The target is a putative Se/S carrier protein-like domain-containing protein from Bacillota.

Target sequence: MDKNLAREKKKRLIITFETTTAPLKLDIKGKACGIPGRTIPLPSVISAGCGLAWRAELSDKECLIAFMKEHDIRWEAMYEIEMR

Starting minibinder sequence: MVRRFRVRFRGRTFRALLRPAADGAAVLPLYDLDETDPDAPAGFFVFYWENGVLRVLFFDNYGGLVPVNSFDDFSYEELPQ

The predicted pose of the binder on its target:
Amino acid sequence: MDKNLAREKKKRLIITFETTTAPLKLDIKGKACGIPGRTIPLPSVISAGCGLAWRAELSDKECLIAFMKEHDIRWEAMYEIEMR
Amino acid sequence: MVRRFRVRFRGRTFRALLRPAADGAAVLPLYDLDETDPDAPAGFFVFYWENGVLRVLFFDNYGGLVPVNSFDDFSYEELPQ
């Protein structure tokens, strides 16, 4: 089984952004600080401003909001979407 | 409008989909040829402008930023709609 198939499908937190630089900034700064989640291409079910989103667990929401506010990273919207 | 490509990258062949980008950036997910889930790419490129210079990043399935110092094995062909 490859690593793409190891992750369980379940409801995830998906954060969308108006610009491409926002999720890249979150990725770079968040990785340095151990923030949960990762940059993904925008899920096919969502129409949004840029082609990148952030995928994390639902329980990560408050942590991510606090981090993004601290680092002046603006997000567009948040969704709960089933995915790996 | 989605533009479709066949991409060869680092010795592997993928289907790739380029979607119109906001802010002048572009995202190019790469799919294994037998992959049918649009949300399960093997990796993806991000092309974006920074200070008038085009920057290119590659993200693999592990969420890691893979160094882009070896494009010798990159080629593409746009496919008909």

All structures and binding effects described here were predicted by computation rather than measured.

## Step 1: D60T

The binder swap D60T left predicted affinity about the same. This position in strand 5 hydrogen-bonded to target Arg38 through its backbone, which threonine did just as aspartate had. Binder Pro29 lost contact with target Pro41 at no evident cost. The starting design remained the parent.

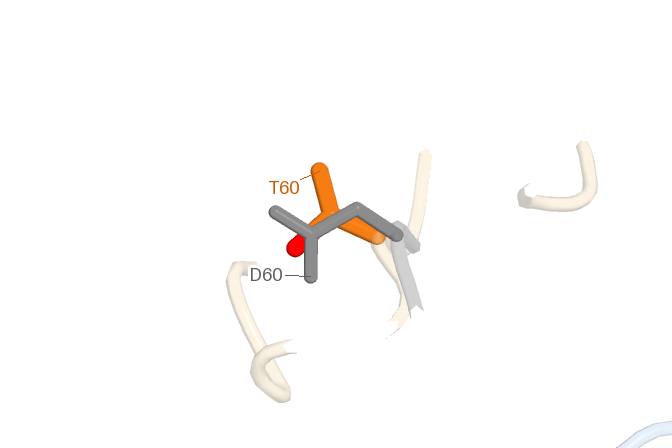
D60T, with no target residue near enough to draw; close-ups show old side chains in gray, new ones in orange and target residues in blue. Dashes in these pictures mark polar contacts in a single prediction; some don't hold up in repeat predictions, and the text doesn't count them.

## Step 2: F44H and D60M

Together, F44H and D60M ranked lower than the parent. Binder Phe44, in strand 4, had rested against target Thr39, Ile40, Pro41 and Leu52. Histidine added a hydrogen bond to Thr39 but lost Leu52, while binder Met60 gave up the backbone bond to target Arg38. A polar ring may suit this largely nonpolar patch poorly, though either swap could have been responsible.

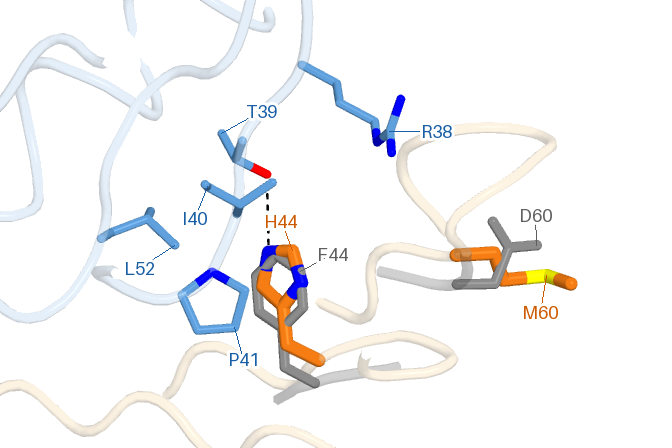
F44H and D60M with target Arg38, Thr39, Ile40, Pro41 and Leu52.

## Step 3: F44L

F44L was predicted to weaken binding. Of the target patch that phenylalanine had covered, leucine reached only Pro41. Nearby, binder Val46 replaced Phe59 against target Leu24. Hydrophobic character alone seemed insufficient without the ring's breadth.

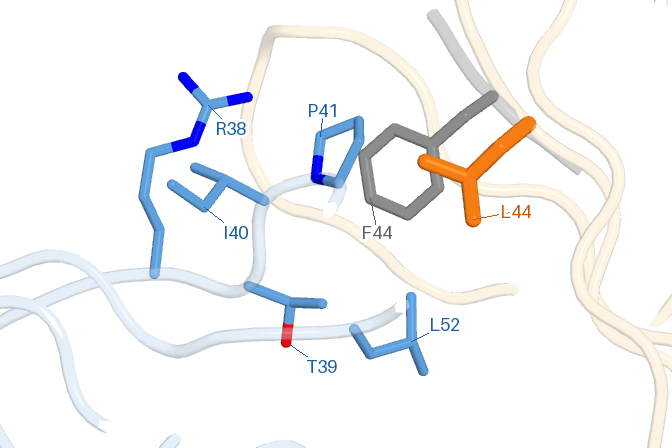
F44L beside target Thr39, Ile40, Pro41 and Leu52.

## Step 4: F44D

With F44D, the design was far less likely to bind, by the model. The binder could not be placed reliably on the target, so there were no new contacts to interpret. Aspartate probably both removed the ring's packing and put a charge where shedding water would be costly.

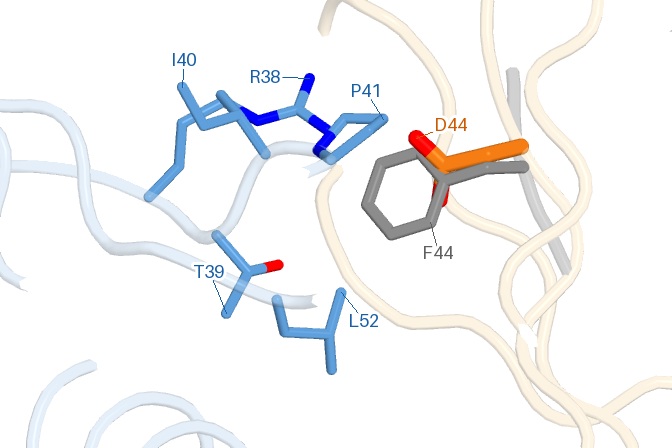
F44D shown with target Thr39, Ile40, Pro41 and Leu52.

## Step 5: F44V

Predicted affinity decreased with F44V. Valine kept target Pro41 and Leu52 but lost Thr39 and Ile40. The binder shifted, its Asp23 gaining contacts around target Thr20 while its Val27 left target Leu52. The short, branched side chain apparently could not span the patch.

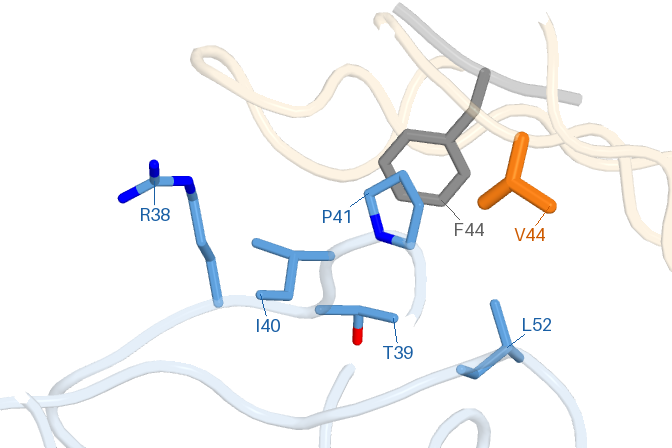
F44V and target Thr39, Ile40, Pro41 and Leu52.

## Step 6: D37P

The loop swap D37P was expected to hurt binding. Binder Asp37 had only grazed target Lys9 and Arg84, and proline made no lasting contact. The clearer losses lay further along the loop: binder Asp39 lost its packing against target Pro43 and its bond to the backbone of target Ser44, and binder Pro41 parted from target Pro41. Proline's restricted backbone may have reshaped the loop.

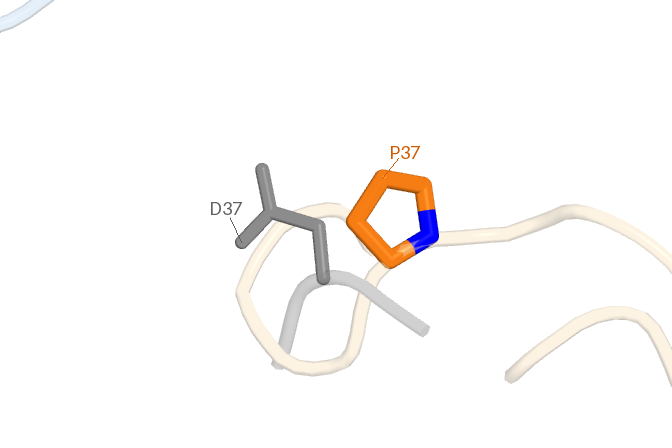
D37P, with the old binder laid onto the new pose and no target residue close enough to draw.

## Step 7: Y62E

Y62E ranked about level with the parent, which was retained. In a binder loop, tyrosine had leaned on target Lys3, whereas glutamate merely brushed target Arg38. The aromatic contact therefore looked dispensable, and the new charge formed no salt bridge.

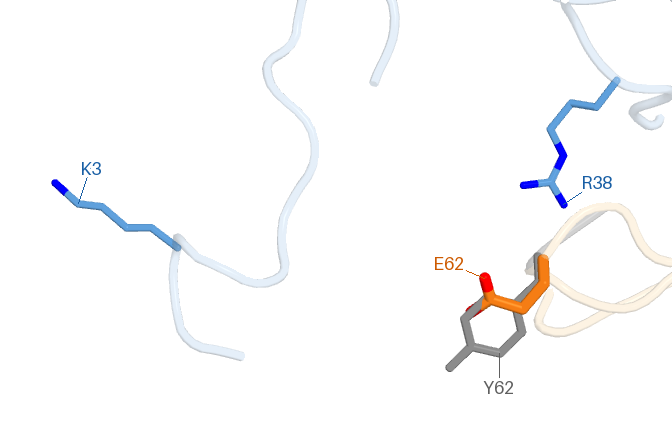
Y62E with target Lys3 and Arg38.

## Step 8: V27A and G63K

Combining V27A with G63K decreased predicted affinity. Binder Val27, in strand 3, had sat against target Gly51 and Leu52, which alanine hardly reached. In strand 6, binder Lys63 only skimmed target Lys31, much as glycine had. Lost packing was a plausible cause, but neighboring positive charges or the loss of glycine's flexibility could also have contributed.

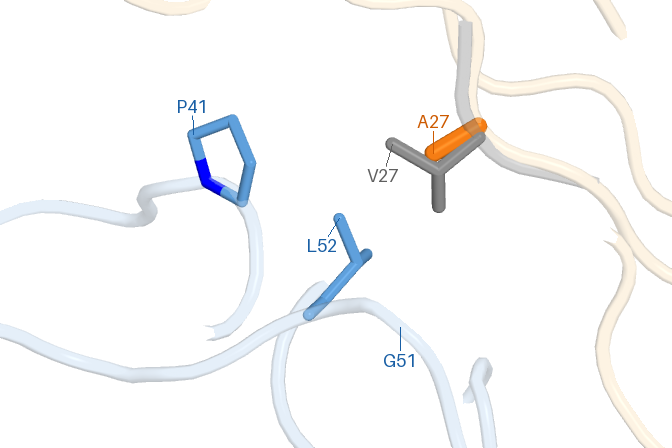
V27A beside target Pro41, Gly51 and Leu52.

## Step 9: F44I

F44I ranked far lower than the parent. Isoleucine touched target Pro41, Gly51 and Leu52 but missed Thr39 and Ile40. The binder moved, and its Val27 lost both target Gly51 and Leu52. As with valine, branching close to the backbone seemed a poor substitute for a flat ring, and the greater disruption at binder position 27 may explain the steeper fall.

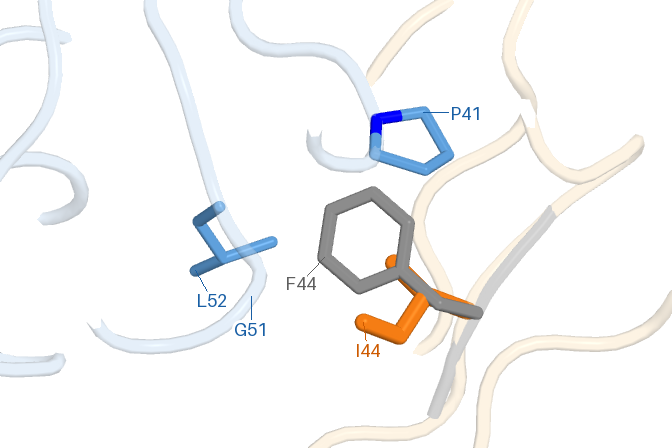
F44I with target Pro41, Gly51 and Leu52, the old binder laid onto the new pose.

## Step 10: V27I and P29S

The pair V27I and P29S was predicted to strengthen binding and became the new parent. Both swaps lay in strand 3. Isoleucine kept valine's contacts with target Gly51 and Leu52, while serine largely gave up proline's contact with target Pro41.

Elsewhere, binder Ala22 settled against target Cys50 and formed a backbone-to-backbone hydrogen bond with it, and binder Asp34 gained a salt bridge to target Lys3. Binder Asp23 lost its bonds to target Thr20, and binder Phe44 left target Leu52. The larger isoleucine may have better filled the space beside the target's glycine, but neither swap was tested alone.

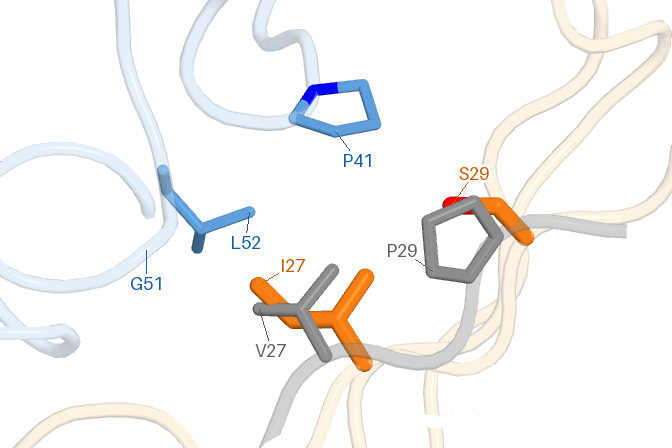
V27I and P29S with target Pro41, Gly51 and Leu52.

## Step 11: N61E

With N61E, predicted affinity increased, and the swap was carried forward alongside V27I and P29S. Asparagine in this binder loop had hydrogen-bonded to the backbone of target Asp2 and, through its own backbone, to target Arg38. Glutamate made only glancing contact with Arg38, while binder Ala22 gained a backbone bond to target Thr20. A negative charge may suit this basic neighborhood, but the local contacts did not explain the gain.

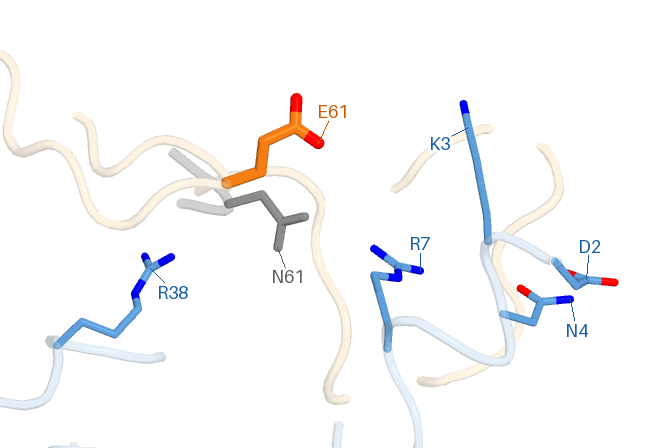
N61E among target Asp2, Lys3, Asn4, Arg7 and Arg38.

## Step 12: P38E and A40E

Adding P38E and A40E made little difference to the ranking, and neither was kept. In the binder loop, Glu38 lost proline's faint contact with target Ser44. Binder Glu40 formed a salt bridge with target Arg7 and lay against target Arg84, which alanine had scarcely reached. However, binder Asp37 lost its bridge to that Arg84, so the changes may have cancelled out.

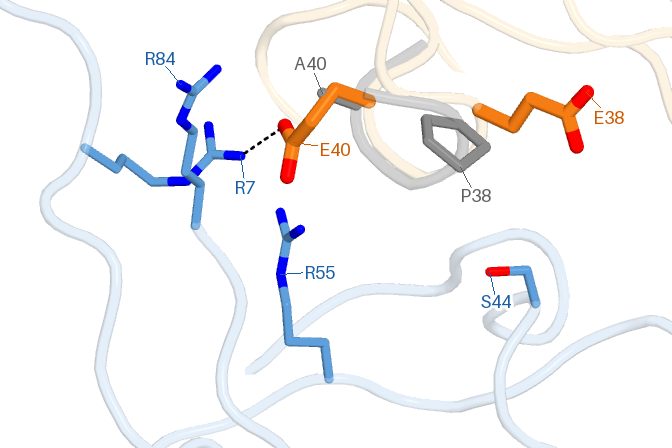
P38E and A40E with target Arg7, Ser44, Arg55 and Arg84.

## Step 13: D37W and F44M

By the model, D37W with F44M was much less likely to bind. Tryptophan gave up binder Asp37's salt bridge to target Arg84 and found no stable partner. Methionine covered target Thr39, Ile40 and Pro41 and added Leu52, yet the binder shifted and its Ala22 lost target Thr20 and Cys50. The missing charge, the flexible replacement for the ring, or both could have been the cause.

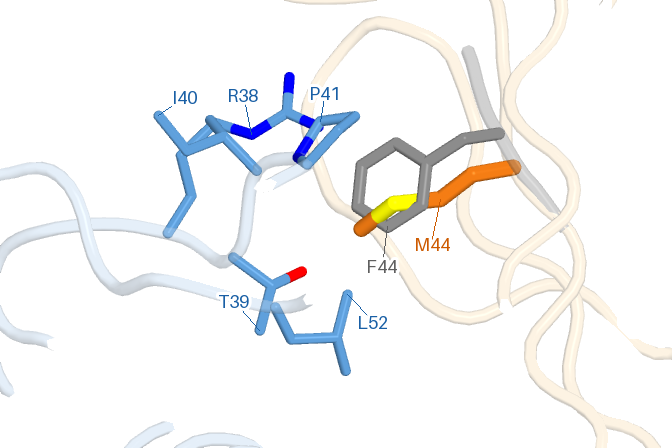
F44M beside target Thr39, Ile40, Pro41 and Leu52.

## Step 14: I27A and G63W

Predicted affinity decreased sharply with I27A and G63W. Alanine nearly lost isoleucine's contacts with target Gly51 and Leu52, whereas tryptophan preserved glycine's backbone bond to target Lys31. Binder Ala22 came away from target Thr20 and Cys50, and binder Asp23 returned to that threonine. The contacts pointed toward the smaller residue at position 27, without excluding a cost from tryptophan.

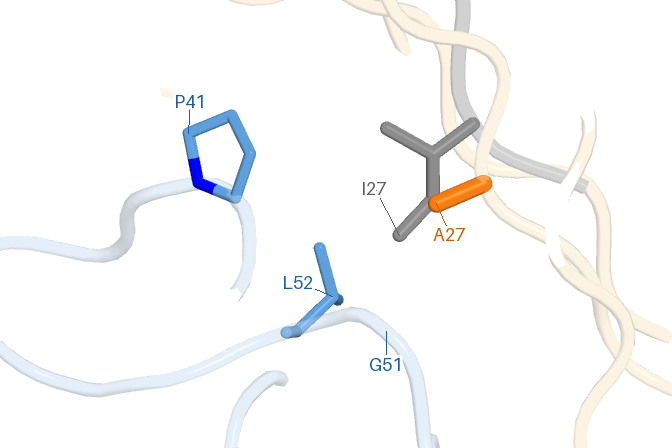
I27A with target Pro41, Gly51 and Leu52.

## Step 15: A22L and L65T

A22L and L65T together were expected neither to help nor to hurt, so the parent stood. In strand 2, binder Leu22 kept alanine's contacts with target Thr20 and Cys50, consistent with hydrogen bonds made by the backbone. In strand 6, binder Thr65 exchanged leucine's packing against target Asp27 for hydrogen bonds to target Asp27 and Lys31, seemingly an even trade on this charged part of the helix.

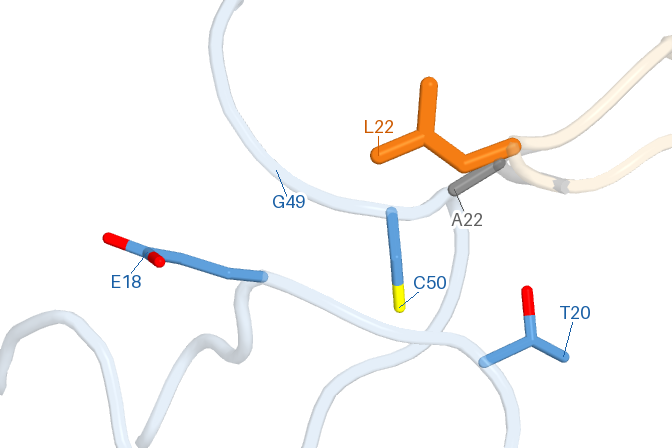
A22L with target Glu18, Thr20, Gly49 and Cys50.

## Step 16: I27A and E35D

I27A paired with E35D was predicted to weaken binding greatly. Alanine again hardly reached target Gly51 and Leu52, and binder Ala22 again lost target Thr20 and Cys50. In the binder loop, the shorter Asp35 did not sustain glutamate's salt bridge to target Arg84. Every design with alanine at position 27 ranked lower, suggesting a need for bulk there, although each carried a second swap.

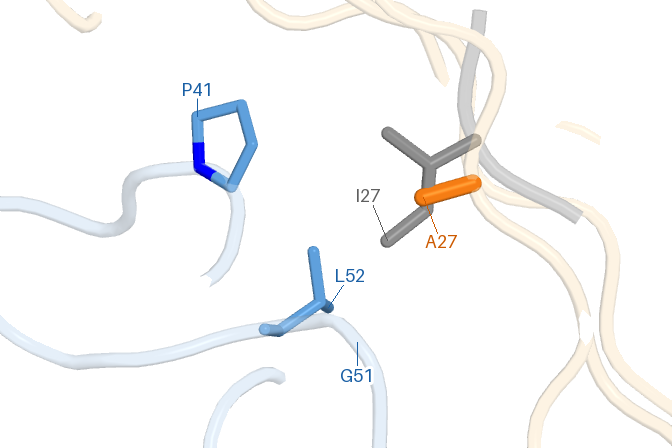
I27A alongside target Pro41, Gly51 and Leu52.

## What the target wants from a binder

The best design came from step 11. It carried V27I, P29S and N61E, ranked far higher than the start, and had a confidently predicted interface.

Final sequence: MVRRFRVRFRGRTFRALLRPAADGAAILSLYDLDETDPDAPAGFFVFYWENGVLRVLFFDEYGGLVPVNSFDDFSYEELPQ

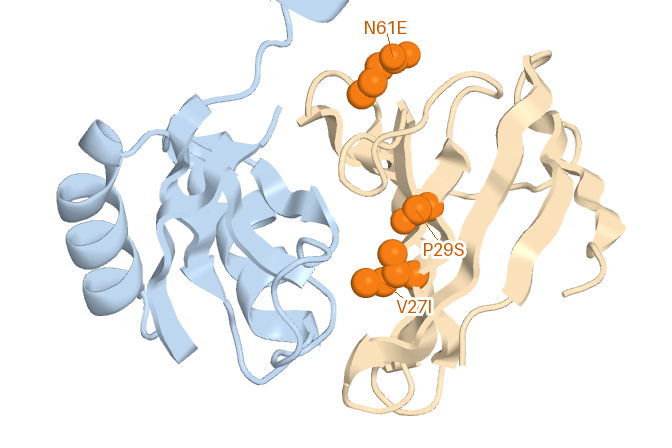
The final complex, with the target in pale blue, the binder in pale orange and the side chains changed by V27I, P29S and N61E as orange spheres.

The predictions favored a hydrophobic sheet face on the binder, with phenylalanine at position 44 across target Thr39, Ile40 and Pro41, and a bulky aliphatic residue at 27 against target Gly51 and Leu52, best seen as isoleucine alongside binder Ser29. Binder Val46, Tyr48, Leu57 and Phe59 completed this face around target Leu24 and Leu52 but were never varied.

Around that core, the favored design used backbone hydrogen bonds from binder position 22 to target Thr20 and Cys50, made equally by alanine or leucine. Its loops were acidic, with binder Glu35 and Asp37 at target Arg84, binder Asp39 at target Ser44, and binder Glu61 near target Arg38. Binder positions 38, 40, 60, 62 and 65 each tolerated a polar replacement.

The predictions argued against aliphatic or acidic substitutes for binder Phe44 and against proline at 37. On the less direct evidence of paired swaps, they also disfavored histidine or methionine at 44, alanine at 27, and removing the salt bridges to target Arg84 without a compensating contact.